# Side-chain swaps in a minibinder against a Microbacteriaceae helix-turn-helix protein

The target is a helix-turn-helix protein from Microbacteriaceae.

Target sequence: MSLSARNWAWDIHWRWRLPSDPPAKPNEDPKMMPLHPGEKLTLLCIAEHENPVEGCAYPSYQRISDQTGLNVRTVQRHVKTLAAVKAFRIERQRRAGGQWYSHLYYFDNIPDEYREKDKAWMGQQEGFAA

Starting minibinder: SMSPELRRLYLRMKREMRSPNGLANFMRFLREFALIAGISSPEELEDDGDFGLSEEQLERAWSLFNEALAQEDEDQ

In silico complex, binder last:
Amino acid sequence: MSLSARNWAWDIHWRWRLPSDPPAKPNEDPKMMPLHPGEKLTLLCIAEHENPVEGCAYPSYQRISDQTGLNVRTVQRHVKTLAAVKAFRIERQRRAGGQWYSHLYYFDNIPDEYREKDKAWMGQQEGFAA
Amino acid sequence: SMSPELRRLYLRMKREMRSPNGLANFMRFLREFALIAGISSPEELEDDGDFGLSEEQLERAWSLFNEALAQEDEDQ
Repeated sequence: MSLSARNWAWDIHWRWRLPSDPPAKPNEDPKMMPLHPGEKLTLLCIAEHENPVEGCAYPSYQRISDQTGLNVRTVQRHVKTLAAVKAFRIERQRRAGGQWYSHLYYFDNIPDEYREKDKAWMGQQEGFAA
Repeated sequence: SMSPELRRLYLRMKREMRSPNGLANFMRFLREFALIAGISSPEELEDDGDFGLSEEQLERAWSLFNEALAQEDEDQ
């Protein structure tokens, strides 16, 4: 288990507005908006699934739905939004080595300070290698 | 202010936010928090204590939890 992505995700409170979002009101930031709670919980769920050996997370939509309490369609919408704002990158899983998940999630944009703290901890716990 | 029962759930949730493997416990307590706070009801449970929240219910439960966090930070 990796702590870096999950700890980073707890600290994320804002995201870029997308064309599909409602326009900013006059008293709101024109480029940024708060994460929706469903988006936040979806992000946290995926981040907690990050496997430090494989360097990615691979929960199914149903697994995310079960853990967050959001229906599957809501989860899918949030995943699309989170990928569009580059919270993570998605690759399609065509031949998982023993894995059944349809998507692989990579957290490419976590600041180094989160990864350095997690690397030291994981080196003690799971034999994590750089 | 929160009832003693709701406060005990709040404290458990706060403890789980950054605990290793804590998200599953946080989500379980958040669902119970919504129930005890009256945001959801027993008729909405689909099995033994496990339930989905609507987007509106999640927003209300999340708001209530964050209000409690802000209240605990002494701002006086």

Every structure and binding effect described here is predicted by computation, not measured.

## 1. N21→V/L23→K

In the starting design, the first lead, loop residue N21 rests against target M1 and hydrogen-bonds through its backbone to target E48. L23, in helix 2, packs against target L44, C45 and E48.

Bearing these swaps, the binder is predicted to bind much less strongly. The mutant has no reliable placement on the target. Lysine probably suits the largely nonpolar patch poorly, though the valine may share the blame.

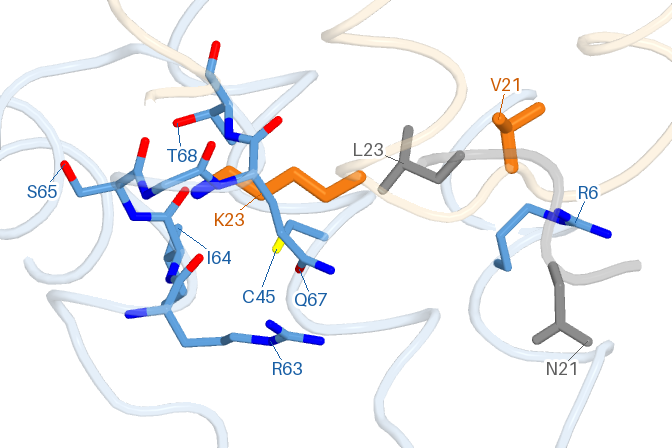
N21→V/L23→K on the lead's pose near target R6, C45 and Q67, with old side chains gray, new ones orange and target residues blue. The close-ups each come from a single predicted structure, whose polar contacts are dashed; a bond that most other predictions lack is treated as absent in the text.

## 2. F51→L/L58→Y

Loop residue F51 only grazes target G69, while L58 in helix 3 sits against target P37 and L41.

The modelled interface after these swaps is far less stable, and its geometry is uncertain. Tyrosine may be too bulky for the leucine's space, but this pair cannot separate the two effects.

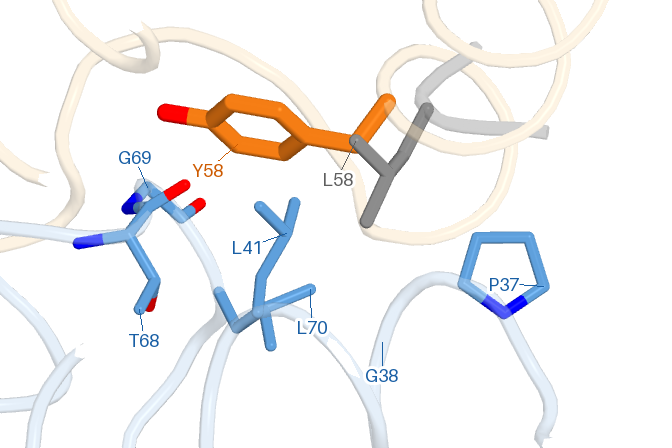
L58→Y on the lead's pose, beside target P37, G38 and L41.

## 3. E55→Q

E55, in helix 3, lies against target H36 and forms a salt bridge with target R77.

Against the current lead, predicted binding favors the lead. The mutant cannot be positioned with confidence. Glutamine keeps the size but drops the charge, suggesting that an acid is useful near this basic part of the target.

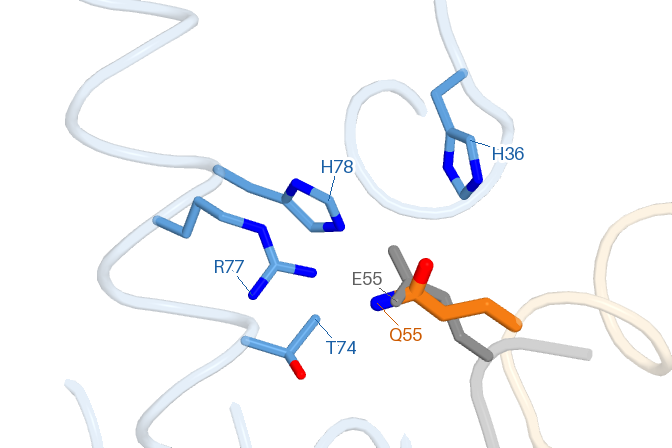
E55→Q with target H36, T74, R77 and H78.

## 4. R18→D/L23→T

R18, in helix 1, lies on target W10, forms a salt bridge with target D11 and hydrogen-bonds to target R6 and N7. L23 covers the target's L44/C45 patch.

Carrying both swaps, the binder is probably weaker than the current lead. No dependable pose emerges. Aspartate could repel target D11, and threonine offers less nonpolar surface than leucine; either might account for the loss.

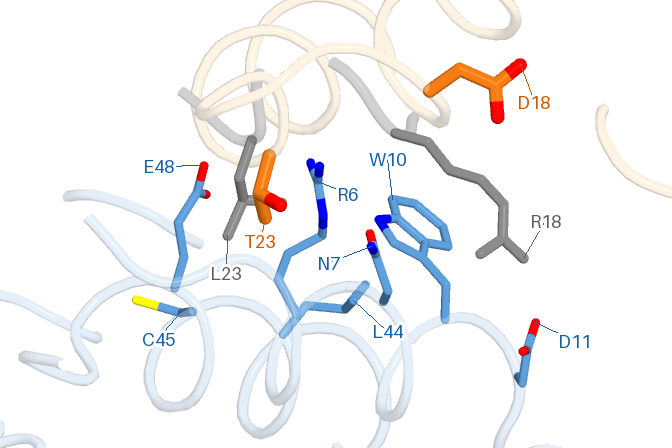
R18→D/L23→T with target R6, W10, D11, L44 and C45.

## 5. F29→R/L58→Y

F29, in helix 2, has no persistent contact with the target. L58 rests on target P37 and L41.

With these swaps, the binder is expected to bind far less strongly, and its placement is unresolved. Both mutants containing Y58 fare badly, which casts suspicion on the tyrosine without isolating it. Arginine at 29 could also disturb the binder's own packing.

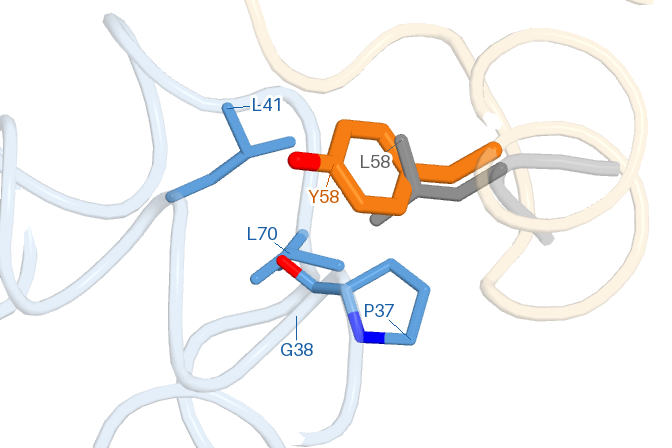
L58→Y on the lead's pose, near target P37, L41 and L70.

## 6. M27→I

M27, in helix 2, packs against target L41 and T68.

The interface after M27→I is plausibly more stable in the model, and this mutant becomes the current lead. I27 touches the same target residues. A branched, less flexible side chain may fill this nonpolar site with less loss of freedom than methionine.

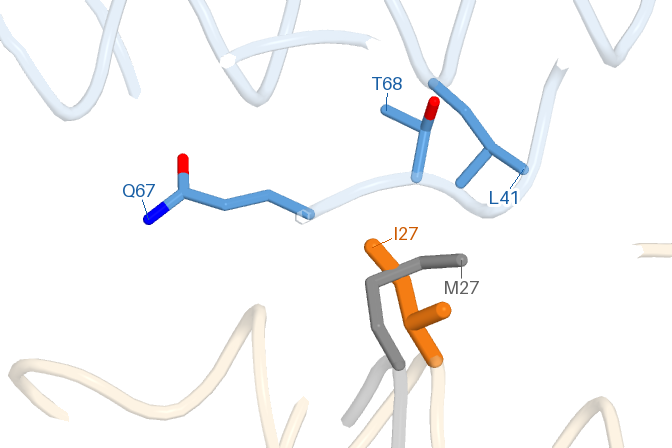
M27→I against target L41, Q67 and T68.

## 7. S19→Y

Loop residue S19 hydrogen-bonds through its backbone to target R6.

S19→Y versus the current lead is about a tie in predicted binding, so serine stays. Y19 keeps the bond, and the backbone of binder G22 gains one to target E48. The side chain probably matters little because the main chain makes the contact.

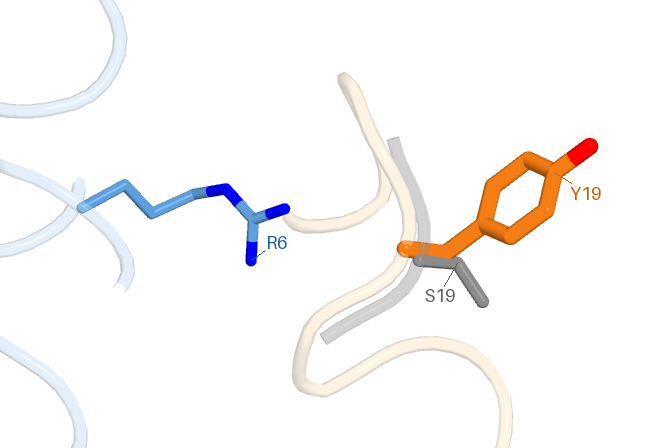
S19→Y beside target R6.

## 8. R31→M/L53→I

R31, in helix 2, brushes target T68 and G69. Loop residue L53 makes no lasting target contact.

Carrying this pair, the binder is probably much weaker than the current lead. No trustworthy pose is found, and the sparse original contacts do not explain so large a loss. The cause may lie within the binder's fold.

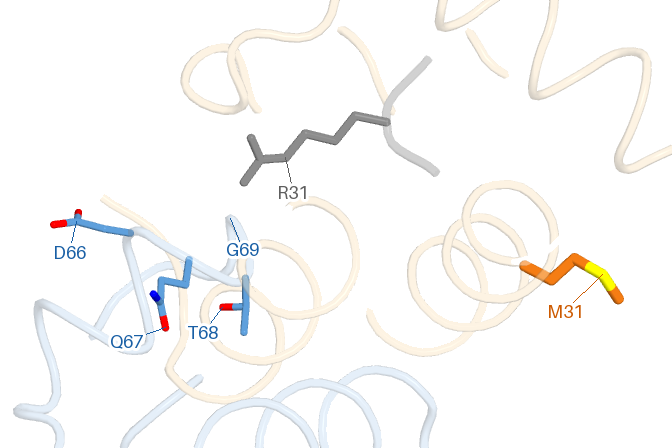
R31→M on the lead's pose, near target Q67, T68 and G69.

## 9. F51→L/E55→D

F51 makes only glancing contact with target G69, and E55 pairs with target R77.

Bearing these swaps, the binder is predicted to bind more strongly, and both pass into the current lead. L51 packs against target G69, and their backbones hydrogen-bond. D55 keeps the negative charge but lacks the salt bridge, just skimming target H36.

Leucine may let the loop settle closer, though neither swap is tested alone. Its success here adds to the suspicion that Y58 causes the loss in mutant 2.

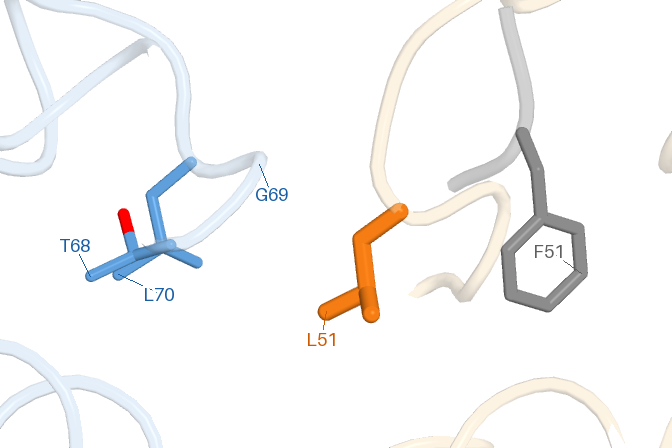
F51→L near target T68, G69 and L70, with the old binder laid onto the new pose.

## 10. L51→A

L51 now holds target G69 through packing and a backbone hydrogen bond.

The computed interface after L51→A is far less stable. A51 has no sustained contact with the target. Even the backbone bond disappears, suggesting that a larger side chain is needed to seat the loop.

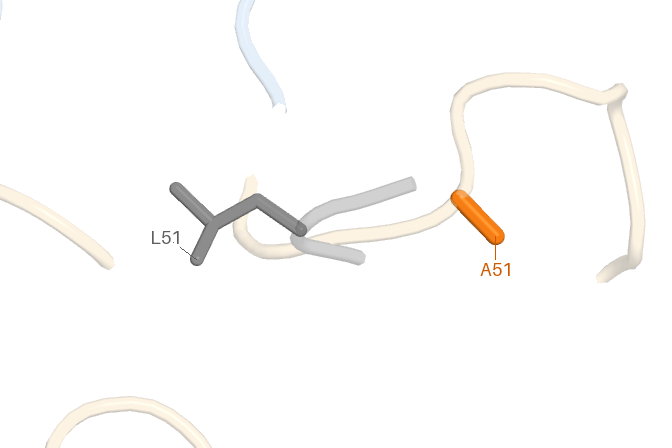
L51→A with the old binder laid onto the new pose and no target residue near enough to draw.

## 11. M17→R/D55→E

M17, in helix 1, packs on target W10, and its backbone hydrogen-bonds to target R6 and W10. D55 lightly contacts target H36.

In predicted binding, the current lead has a large advantage over this mutant, whose pose is indeterminate. Earlier leads accommodate E55, so the likelier cause is a charge replacing methionine beside the target's tryptophan, although the reversion may contribute.

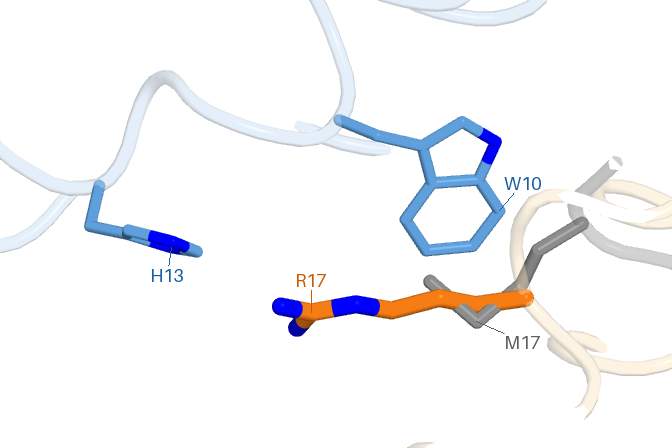
M17→R with target W10 and H13.

## 12. L51→N

L51 lies against target G69, with a hydrogen bond between their backbones.

Carrying L51→N, the binder is probably weaker than the current lead. N51 keeps both interactions and adds a hydrogen bond to the backbone of target T68. Asparagine seems large enough to seat the loop, unlike alanine, but the extra bond may not repay the cost of taking its amide out of water.

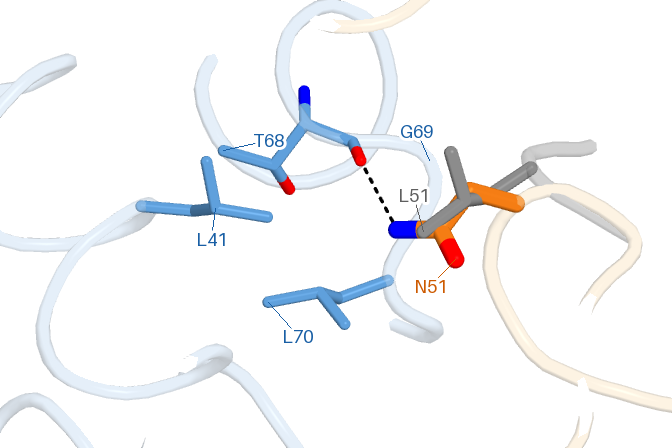
L51→N among target L41, T68, G69 and L70.

## 13. W62→Q

W62, in helix 3, packs among target W10, P37, K40 and L41.

With glutamine here, the binder is predicted to bind much less strongly. The model gives no convincing placement. This lone swap suggests that the broad indole ring is an anchor, covering nonpolar surface that a slimmer, polar side chain cannot.

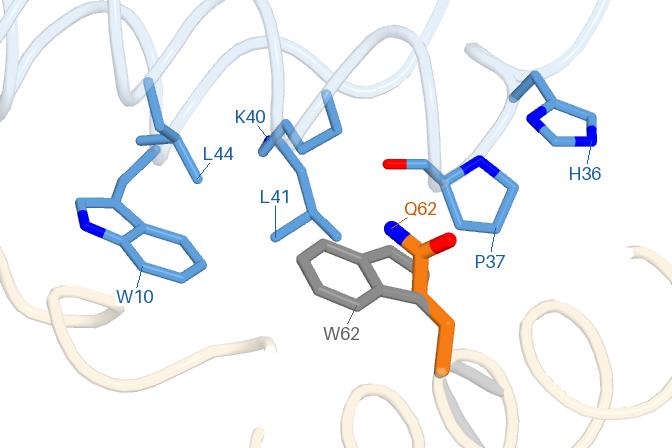
W62→Q on the lead's pose, among target W10, P37, K40 and L41.

## 14. F29→Y/L30→F

F29 and L30 both sit in helix 2, and neither touches the target consistently.

The modelled interface after these swaps is plausibly more stable, and the mutant becomes the current lead. The new residues also stay off the target, but the backbone of binder D48 gains a hydrogen bond to target N71. Altered internal packing may position that loop better; which swap is responsible is unknown.

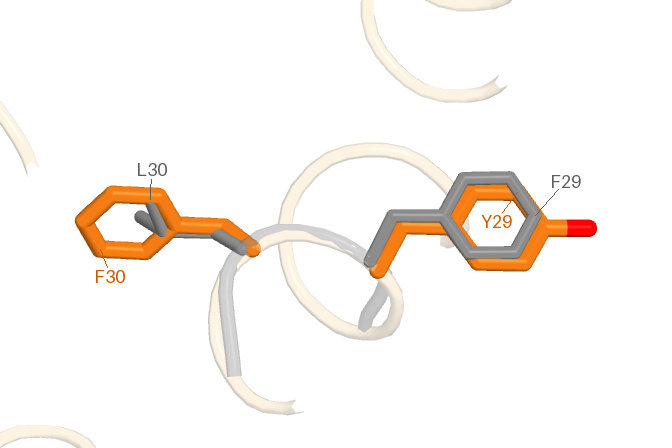
F29→Y/L30→F, with no target residue close enough to draw.

## 15. E59→V/E72→D

In helix 3, E59 leans on target P37, while E72 has no regular target contact.

Against the current lead, predicted binding is roughly even, and neither swap is kept. V59 still meets target P37, and D72 remains uninvolved. The contact with proline probably needs only side-chain carbons, which valine also supplies.

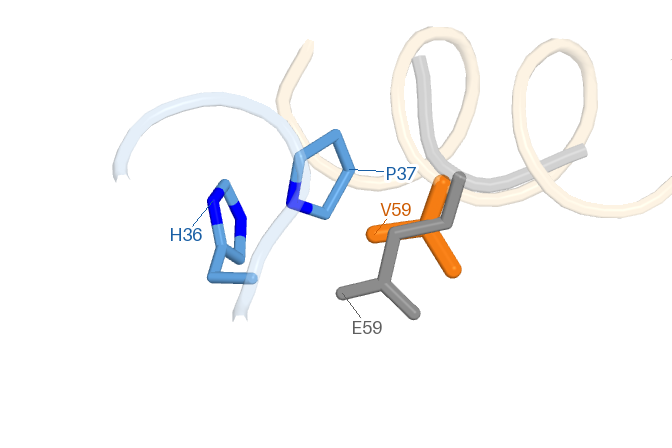
E59→V beside target H36 and P37.

## 16. A24→V/F26→L

In helix 2, A24 makes no stable contact with the target, and F26 packs against target W10.

Carrying these swaps, the binder is probably far weaker than the current lead. Its position on the target is unclear. Leucine gives up ring-to-ring packing, and valine favors helices less than alanine does, so both are plausible causes.

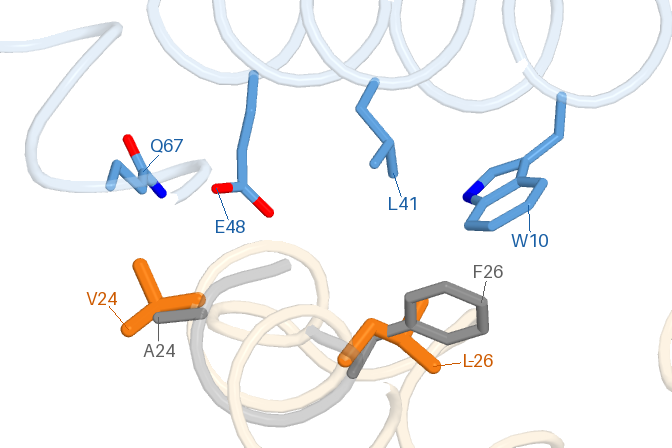
A24→V/F26→L on the lead's pose, with target W10, L41, E48 and Q67.

## 17. E59→V/L64→M

E59 rests on target P37; L64, also in helix 3, has no enduring target contact.

Bearing this pair, the binder is predicted to bind with essentially unchanged strength, and the lead stands. V59 again packs on target P37, while M64 stays out of the interface. This repeat suggests that the charge at 59 is dispensable.

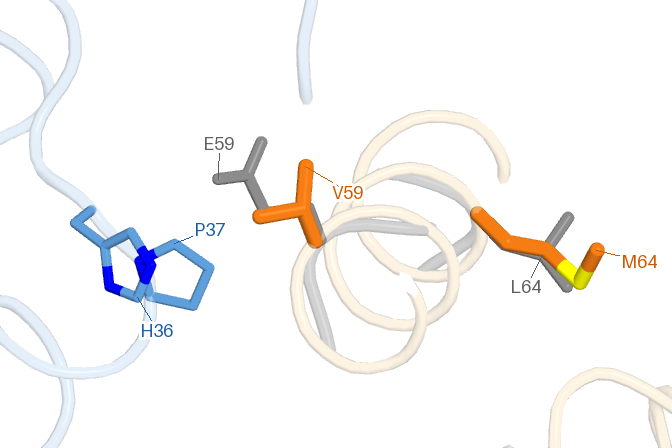
E59→V/L64→M, with target H36 and P37.

## 18. P20→A/A24→D

Loop residue P20 grazes target M1 and L3. A24 does not engage the target steadily.

The predicted interface after these swaps is much less stable. A20 brushes only target M1, and D24 gains a hydrogen bond to target Q67. Elsewhere, binder D55 loses the hydrogen bond it makes to target H36 in the current lead. Removing proline may loosen the loop, or aspartate may fit poorly early in helix 2.

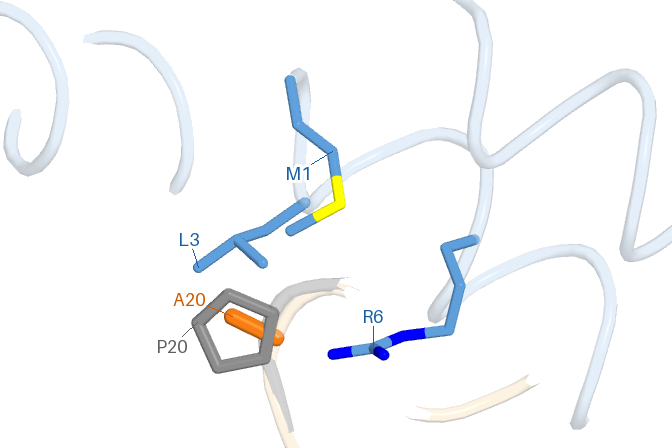
P20→A near target M1, L3 and R6.

## 19. M17→E/D48→G

M17 packs on target W10 and bonds through its backbone to target R6 and W10. The backbone of loop residue D48 bonds to target N71.

In computed binding, the advantage goes to the current lead by a wide margin. E17 keeps the W10 contacts but loses the R6 bond, while G48 retains the N71 bond. Binder F26 gains contact with target L41, but binder G22 and L23 lose their bonds to target E48, and binder L51 leaves target L70.

As with arginine, a charge at 17 may be unwelcome, though glycine could also slacken its loop.

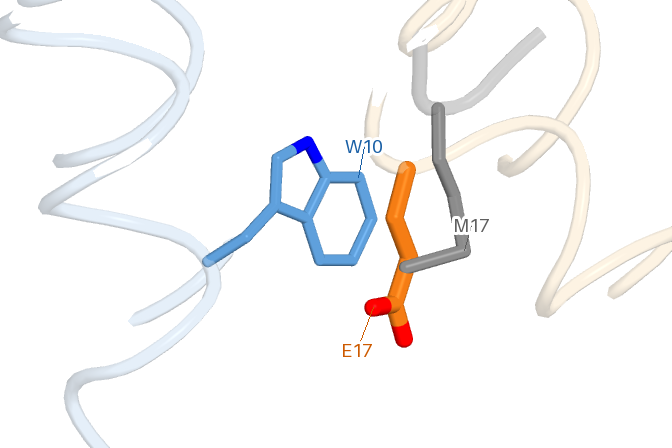
M17→E against target W10.

## What this target wants

The best design is mutant 14, which carries M27→I/F29→Y/L30→F/F51→L/E55→D. It is predicted to bind far better than the starting design, with a confidently modelled interface.

Final sequence: SMSPELRRLYLRMKREMRSPNGLANFIRYFREFALIAGISSPEELEDDGDLGLSDEQLERAWSLFNEALAQEDEDQ

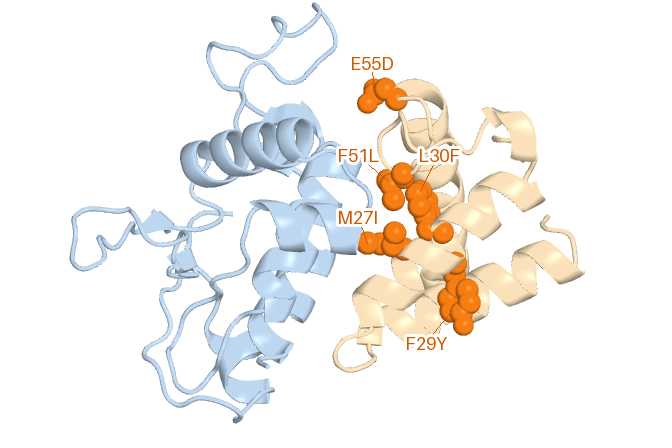
The final complex, with the target pale blue, the binder pale orange and side chains that differ from the start as orange spheres.

The predictions favor a nonpolar center. Binder W62 spans target W10, P37, K40 and L41, with binder M17 and F26 also on W10. Binder L23 covers target L44 and C45, I27 meets target L41 and T68, and L58 rests on target P37. Single swaps support tryptophan at 62 and isoleucine at 27; evidence for the others comes from paired swaps.

At the edge, the models favor leucine at binder 51 against target G69 and L70, beside binder D50, which hydrogen-bonds to target N71 and T74. They also favor an acid at binder 55 near target H36. Binder positions 19 and 59 appear tolerant, while the Y29/F30 pair seems to help indirectly.

The predictions argue against alanine or asparagine at 51 and glutamine at 55 or 62. Less directly, they disfavor a charge at 17, polar residues at 23 and tyrosine at 58. On this target, they reward keeping well-fitted nonpolar side chains over adding an isolated hydrogen bond.